Designing a nanobody against a Rhodobacterales integrase DNA-binding domain-containing protein

The target is an integrase DNA-binding domain-containing protein from Rhodobacterales, possibly a single domain of it: MATLNPNTHVLLDGEVKVYKRPNSKRWQATFKIDEHWIRISTGKRDLEEAKTVAREQYLDYRFRAKHDLTVVTKRFEDVAL

The starting nanobody, numbered sequentially rather than by an antibody scheme: QVQLQESGGGLVQAGGSLRLSCAASGRTESLYAMAWFRQTPGKEREFVAAISLKTGDTLYADSVKGRLTISRGNAKNTVSLQMNVLKPDDTAVYYCAAKDYGRPFRFSYWGQGTQVTVSS

Computed backbone of the complex, before any changes:
């Protein structure tokens, strides 16, 4: 049986990576929103709690950013810089 | 200020299908996403699927991809969960949830849930 990498886990069909750095006790998450990579600390030592945080953060960035970006762009055009 | 009402739960045989629906009412203009979660007794709520109300973009838990489909319903601020090839392990209370952009980290509104029971 091939050894799995216990410090890296992917979620949501590969859209979110949850990982630990060497000598870190807390899980990090990374995902791409549009053309930008986002990296956050989940603040969690427990993997399942970290996955939950990562998933919720990804949902916020993905769904909220698209909505907010459209609204912000319209308001800048309306006000004129 | 937002109420969510689930419907469509029930008893179904393994291998069967069921369609859940959830309607949001009240001050819904700030809602941007709706989702389904499920919970069995003694376990934490499990994410199932989410959809953007603005774009129709979807996300699924790895455990349900290919069998469960979330979509926006015919009525405004309504979502559906089409559940196919049901298994006994899908037995749970299914909750509808919604996000508004004033509370970005958490789902702000929850329905009361609808029971889905899959018999073998």
């Amino acid at each position: 049986m091939a050894t799995l990498n216990p410090n890296t886990h992917v979620l949501l069909d590969g859209e979110v990576k949850v990982y630990k750095r060497p000598n870190s006790k807390r899980w990090q998450a990374t995902f791409k929103i549009d053309e930008h990579w986002i990296r956050i600390s989940t603040g969690k030592r427990d993997l399942e709690e970290a996955k939950t945080v990562a998933r919720e953060q990804y949902l916020d960035y993905r769904f909220r950013a698209k909505h907010d970006l459209t609204v912000v762009t319209k308001r800048f055009e309306d006000v004129a810089l | 200020q937002v109420q969510l009402q689930e419907s469509g739960g029930g008893l179904v045989q393994a291998g069967g299908s069921l369609r859940l629906s959830c309607a949001a009412s009240g001050r819904t203009e700030s809602l941007y996403a709706m989702a389904w979660f499920r919970q069995t007794p003694g376990k934490e709520r499990e994410f199932v699927a989410a959809i953007s109300l603005k774009t129709g973009d979807t996300l699924y838990a790895d455990s349900v991809k290919g069998r469960l489909t979330i979509s926006r319903g015919n009525a405004k601020n309504t979502v559906s969960l089409q559940m196919n090839v049901l298994k006994p392990d899908d037995t749970a209370v299914y909750y509808c949830a919604a996000k508004d952009y004033g509370r970005p980290f958490r789902f702000s509104y929850w329905g009361q849930g609808t029971q889905v029971t899959v018999s073998s």

All structures and effects on binding described here are computed estimates that have not been tested experimentally.

Design 1. The starting nanobody, our first template, receives L59I in CDR2 and P104R and R106K in CDR3. Binder L59 rests on target Y58 and L59, P104 lies against target R64, and R106 only grazes target D60. The variant is predicted to bind more tightly and becomes the template. I59 extends its reach to target R62 and F63. R104 forms a salt bridge with target D60, despite the nearby positive charge of target R64, and K106 pairs with target E56, which binder K99 releases. Broader packing and new charge pairs may both help, but no single mutation can be credited.

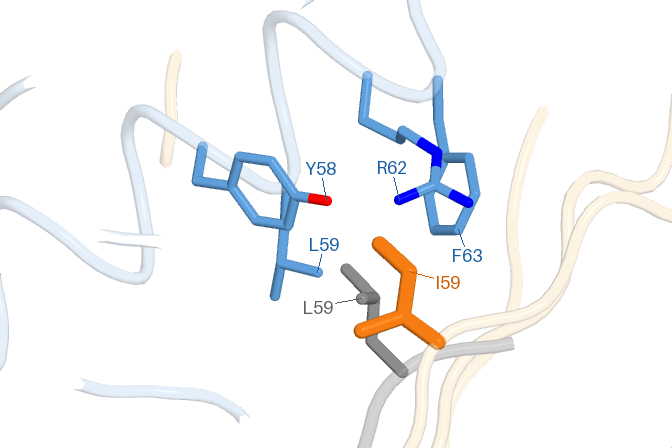
Binder mutation L59I beside target Y58, L59, R62 and F63, with the old side chain gray, the new one orange and target residues blue. Dashes in these pictures mark polar contacts in a single prediction; the text goes by what most predictions agree on, which may be fewer bonds.

Design 2. Next come A50W and I59Y in CDR2 and R104E in CDR3. A50 touches target F63, I59 covers target Y58, L59, R62 and F63, and R104 pairs with target D60. The result is far inferior by the score, with no reliable binding arrangement. The large rings may crowd the interface, and glutamate could repel target D60.

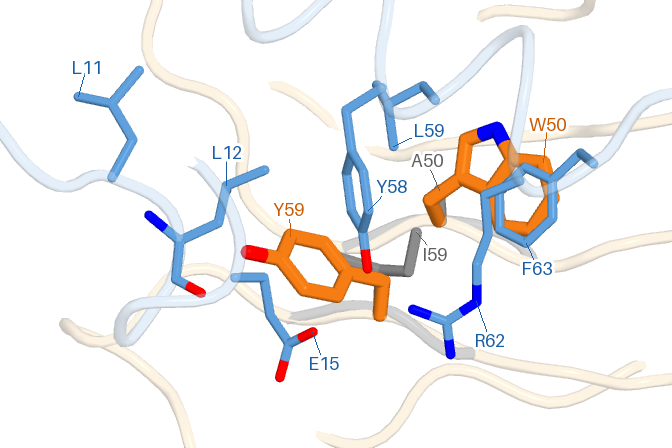
I59Y and A50W, overlaid on the template's pose, near target L12, Y58, L59, R62 and F63.

Design 3. I51S in CDR2 joins Y101I and F107L in CDR3. I51 scarcely meets target F63, the Y101 backbone hydrogen-bonds to target R64, and F107 contacts target L59. Predicted binding is much weaker, and the model cannot place the nanobody confidently. These smaller side chains may support the loops less well, though their effects cannot be separated.

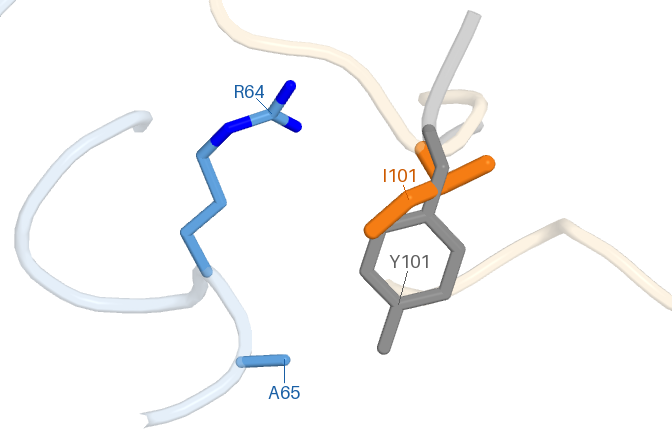
Y101I, overlaid on the template's pose, near target R64 and A65.

Design 4. F105Q replaces a CDR3 residue that lies across target Q57, D60 and Y61 and hydrogen-bonds to D60 through its backbone. The mutation is predicted to destabilize the complex. Q105 keeps only the packing against D60. A flexible, polar side chain probably covers this stretch of helix less well than a flat ring.

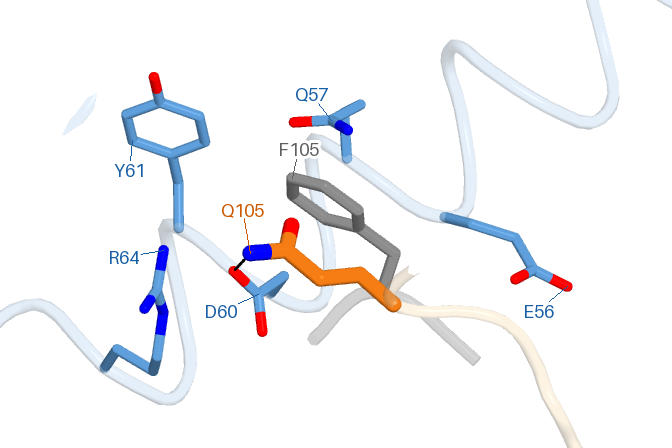
F105Q with target Q57, D60 and Y61.

Design 5. S52G removes a CDR2 side chain that sits against target F63. This design is superior by the score and becomes the template. Glycine hardly touches F63, but binder T55 now meets target K66 and Y101 settles against target R64, while I59 loses target L59. The extra room or backbone freedom may let neighboring residues fit better.

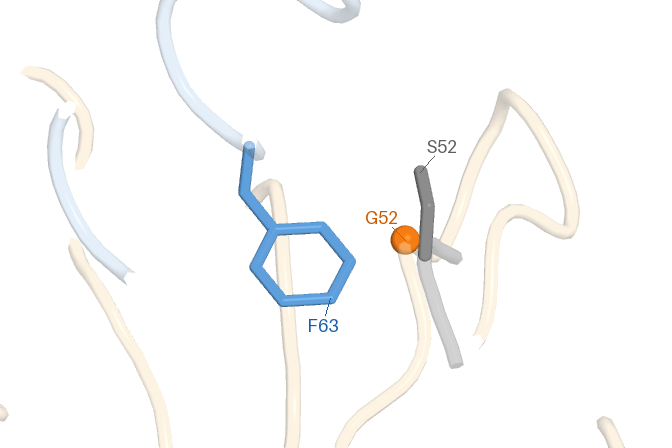
S52G next to target F63.

Design 6. F105T puts a short, branched residue in place of the ring spanning target Q57, D60 and Y61. The variant is predicted to bind far more weakly. T105 reaches only Q57, the backbone hydrogen bond to D60 disappears, and binder Y101 and K106 also lose contacts. Threonine seems too small to fill this site.

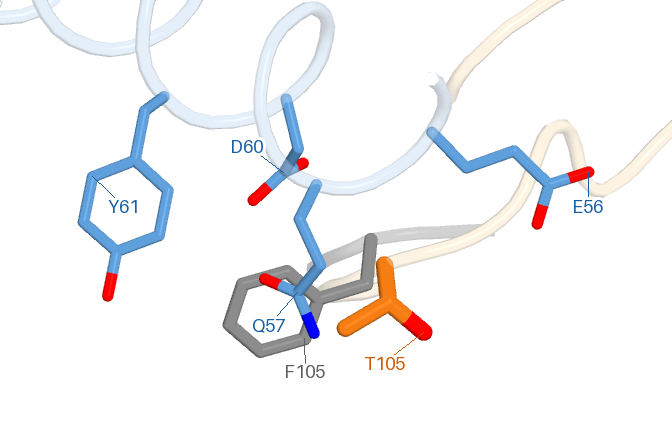
F105T with target Q57, D60 and Y61.

Design 7. F107Y adds a hydroxyl to a CDR3 ring that now just brushes target L59. The design is inferior by the score. Y107 leans on target E56, and the salt bridge from binder K106 to E56 is lost. The hydroxyl may be awkward to accommodate, but the contacts alone do not establish the cause.

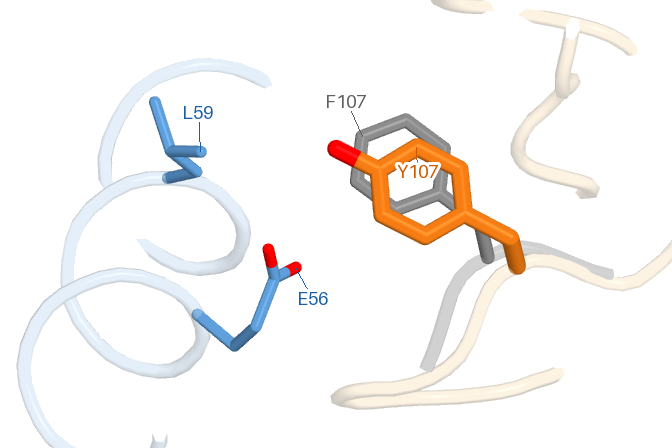
F107Y between target E56 and L59.

Design 8. A50M lengthens a small CDR2 side chain touching target F63. The mutation is predicted to stabilize the complex, and this design becomes the template. M50 contacts both target L59 and F63, and framework residue F47 gains target R55, although Y101 loses its backbone hydrogen bond to target R64. Flexible, nonpolar methionine probably fills space that alanine leaves empty.

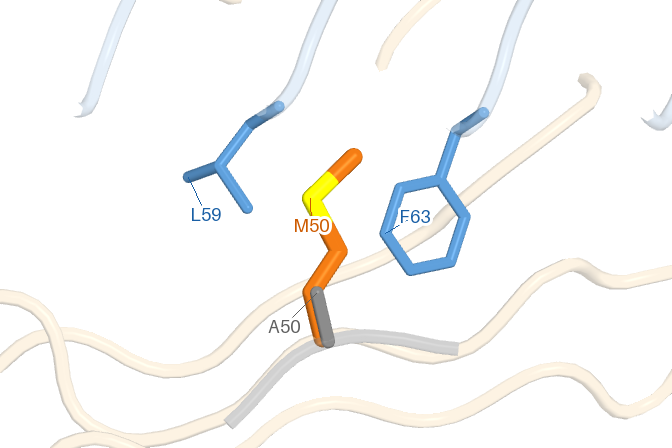
A50M against target L59 and F63.

Design 9. D57E in CDR2 is combined with K99V and Y101F in CDR3. D57 forms salt bridges with target R62 and K66, K99 pairs with target D60, and Y101 hydrogen-bonds to target H67 and D68. The combination is far inferior by the score and yields no trustworthy pose. Removing lysine's charge, removing tyrosine's hydroxyl or lengthening the acid could each disturb polar contacts.

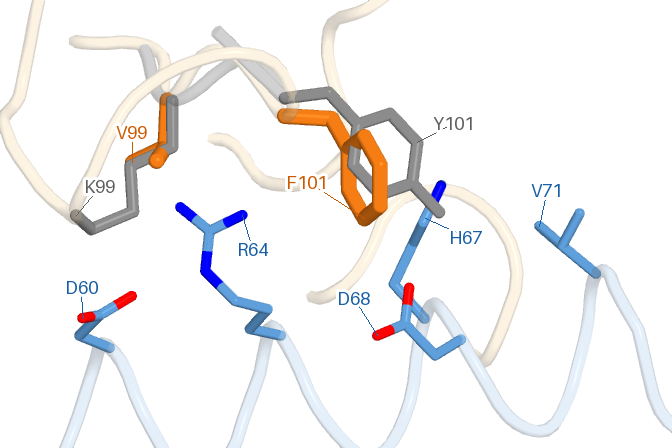
Y101F and K99V with target D60, R64, H67 and D68.

Design 10. F105P exchanges the aromatic ring over target Q57, D60 and Y61 for proline. A large destabilization is predicted. P105 still touches Q57 and D60 but loses Y61 and the backbone hydrogen bond. Proline has no backbone NH to donate and, like glutamine and threonine, lacks the broad surface that this site appears to need.

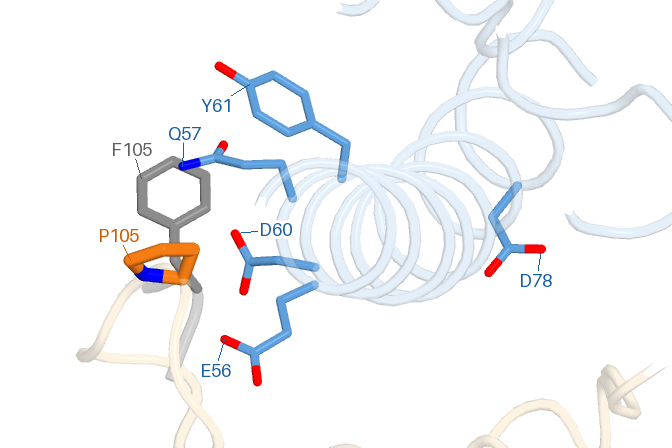
F105P with target Q57, D60 and Y61.

Design 11. K106N removes the CDR3 charge paired with target E56. Predicted binding is essentially unchanged, and the template stays. N106 makes almost no contact with E56, while binder Y101 regains its backbone hydrogen bond to target R64. The salt bridge may be worth little or may be compensated, so its loss is a doubtful explanation for design 7.

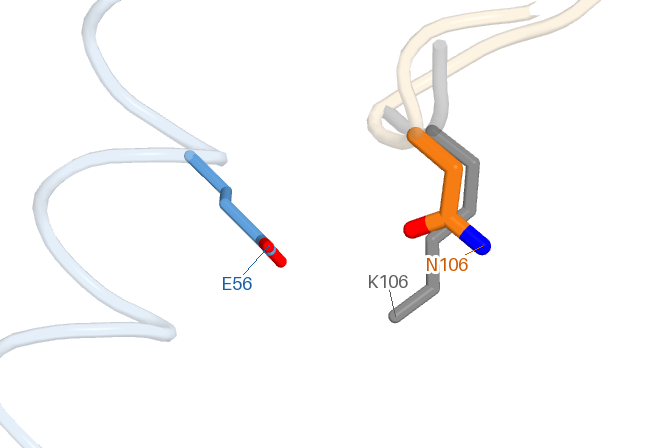
K106N near target E56.

Design 12. K99D reverses the charge of a CDR3 residue that forms a salt bridge with target D60. The variant is predicted to bind much more weakly, and no dependable pose emerges. This mutation acts alone, so position 99 clearly matters to the prediction. Aspartate probably both forfeits the salt bridge and repels the acidic patch around D60.

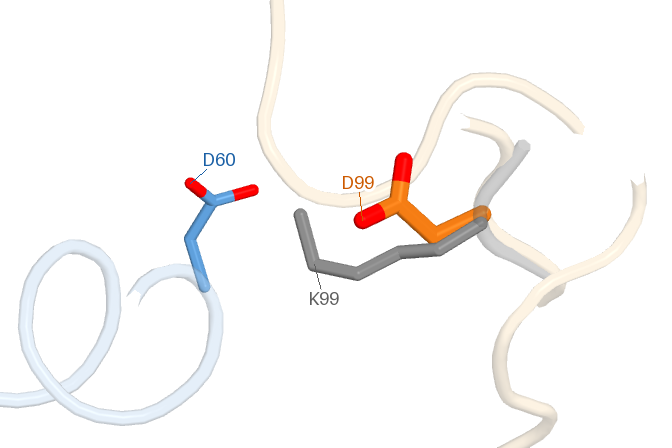
K99D, overlaid on the template's pose, near target D60.

Design 13. Y32N in CDR1 accompanies I51V and R104M. Y32 lies against target F63, R64 and H67, I51 is marginal to target F63, and R104 pairs with target D60. By the score the design is far inferior, and its placement is uncertain. Losing the aromatic surface or the positive charge is a plausible cause, but neither is isolated.

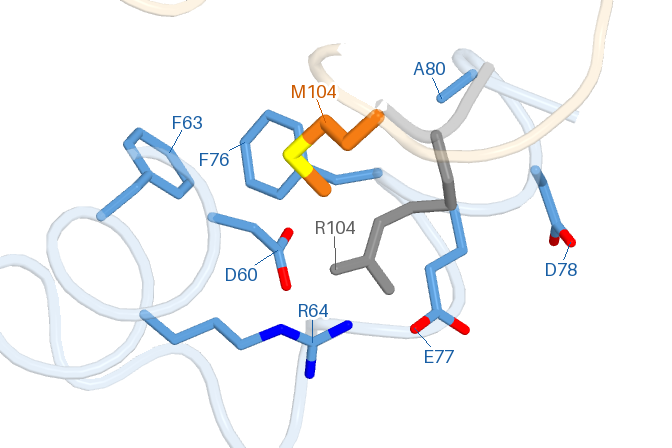
R104M with target D60, F63 and R64.

Design 14. G52P alters the CDR2 glycine that barely reaches target F63. It is predicted to destabilize the complex severely, leaving no credible binding mode. Proline adds bulk and restricts the backbone. Together with the gain from serine to glycine, this suggests that the position needs room or flexibility.

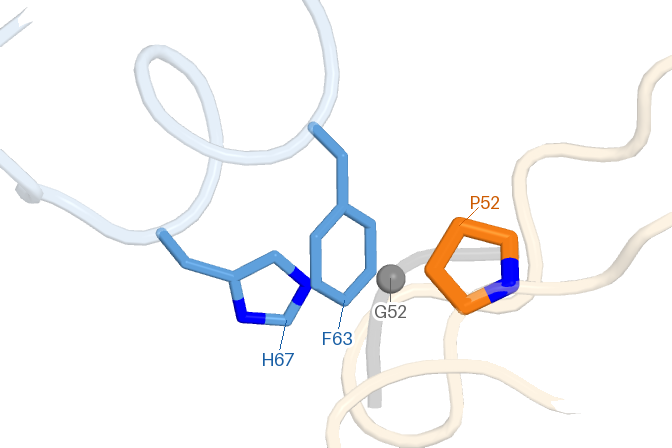
G52P near target F63 and H67.

Design 15. The mutations are I51G, T55F and R104I. I51 grazes target F63, T55 touches target K66, and R104 forms its salt bridge with target D60. Binding is predicted to be far weaker. G51 and F55 keep the same partners, but I104 retains only target R64. Binder D57 also loses its salt bridge to target R62, and Y101 its hydrogen bond to target D68. The thinner polar network may be responsible, as may a loop loosened by glycine.

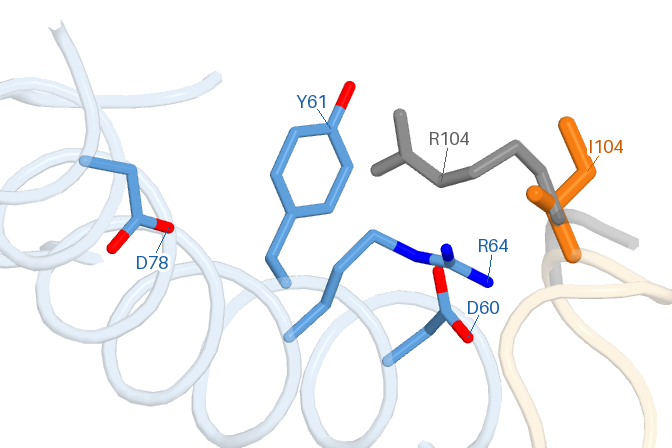
R104I with target D60, Y61 and R64.

Design 16. Y101R changes a CDR3 residue that rests on target R64 and H67 and hydrogen-bonds to H67 and D68. The score is about level, so the template is kept. R101 still touches H67, forms a salt bridge with D68 and makes a backbone hydrogen bond to R64. One set of polar contacts appears to substitute for another.

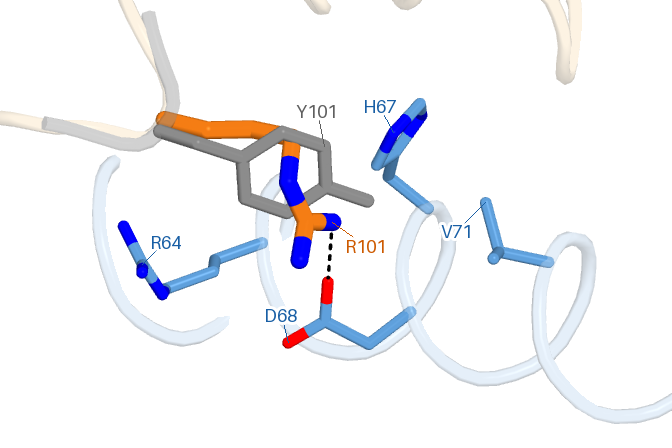
Y101R among target R64, H67 and D68.

Design 17. Y32S, I51K and I59V are introduced together. Y32 covers target F63, R64 and H67, I51 skims target F63, and I59 contacts target L12, Y58, R62 and F63. The variant is far inferior by the score, without a convincing pose. Serine and valine offer less packing surface, and lysine may unsettle a position that probably faces the nanobody's core.

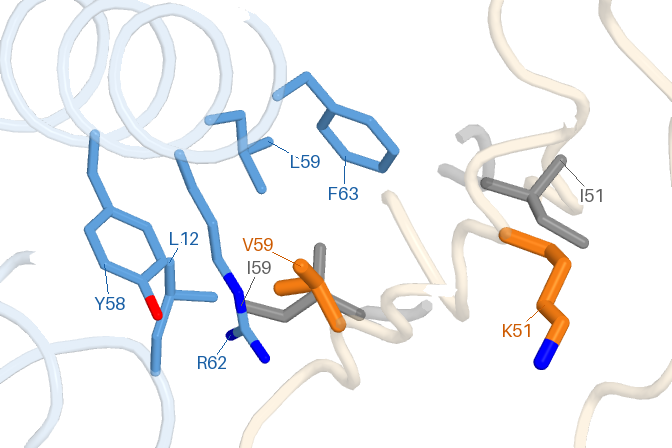
I59V and I51K near target L12, Y58, R62 and F63.

Design 18. This design combines T55F, D57V and F105Y. T55 touches target K66, D57 pairs with target R62 and K66, and F105 spans target Q57, D60 and Y61. Much weaker binding is predicted. The nanobody shifts, bringing F55 and V57 against target H67 and T70, while Y105 lacks the Y61 contact and the backbone hydrogen bond. The new packing apparently cannot make up for these losses and for the missing D57 salt bridges.

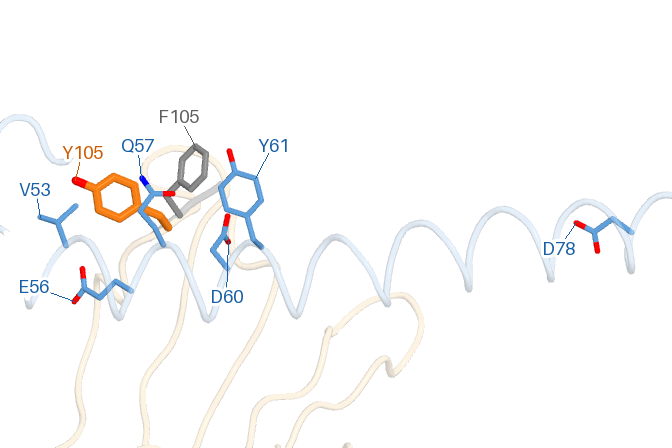
F105Y with target Q57, D60 and Y61.

Design 19. T58V in CDR2 joins K99R and R104Y. The T58 backbone hydrogen-bonds to target R62, and both K99 and R104 pair with target D60. The combination is predicted to destabilize the complex greatly. V58 keeps the backbone bond, and R99 pairs with both target E56 and D60. However, Y104 retains only target R64, and binder D57 loses target K66. These losses may outweigh the added salt bridge, though no mutation is isolated.

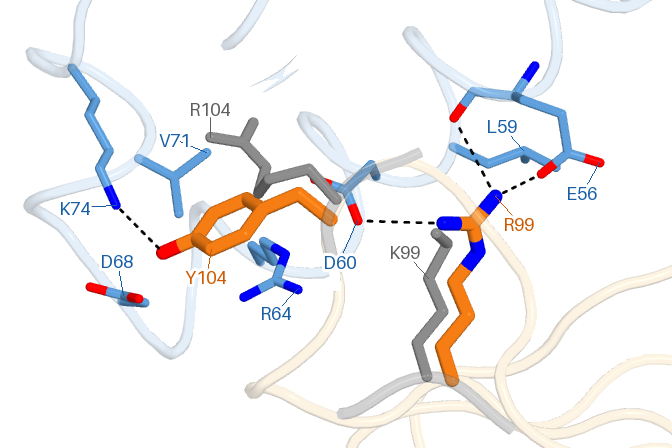
R104Y and K99R with target E56, D60 and R64.

Design 8 is the best overall, carrying A50M, S52G, L59I, P104R and R106K. It is far superior to the start by the score, and its predicted interface is moderately confident.

Its sequence is: QVQLQESGGGLVQAGGSLRLSCAASGRTESLYAMAWFRQTPGKEREFVAMIGLKTGDTIYADSVKGRLTISRGNAKNTVSLQMNVLKPDDTAVYYCAAKDYGRRFKFSYWGQGTQVTVSS

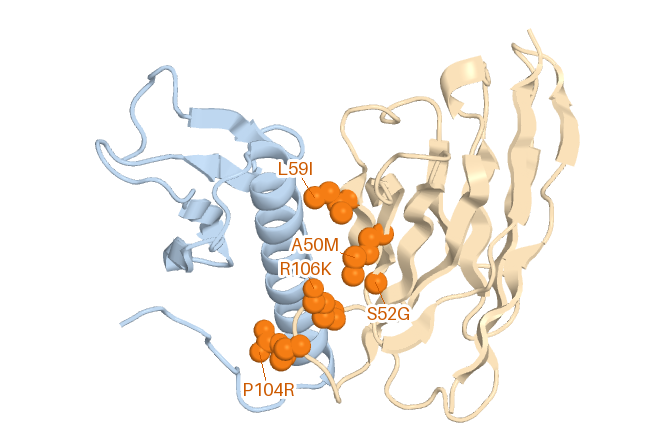
The final complex, with the target pale blue, the binder pale orange and side chains that differ from the start as orange spheres.

The predictions favor a binder that covers the target helix from R55 to D68 and reaches the loop at L12 and D13. Target L59 and F63 suit nonpolar partners, with binder methionine 50 touching both and Y32, F47 and I59 packing nearby. Position 52 does best as glycine. Position 105 favors phenylalanine across target Q57, D60 and Y61.

Around this packing, the models favor complementary charges. Binder K99 and R104 meet target D60, binder D57 meets target R62 and K66, and framework K65 meets target D13. Of these, only K99 is tested alone. Every variant that replaces R104 or D57 fares poorly, but each also carries other mutations. There is more latitude at 101, where tyrosine or arginine can engage target H67 and D68, and at 106, where asparagine does as well as lysine.

The predictions argue against an acid at 99, proline at 52, tyrosine at 107, and glutamine, threonine or proline at 105.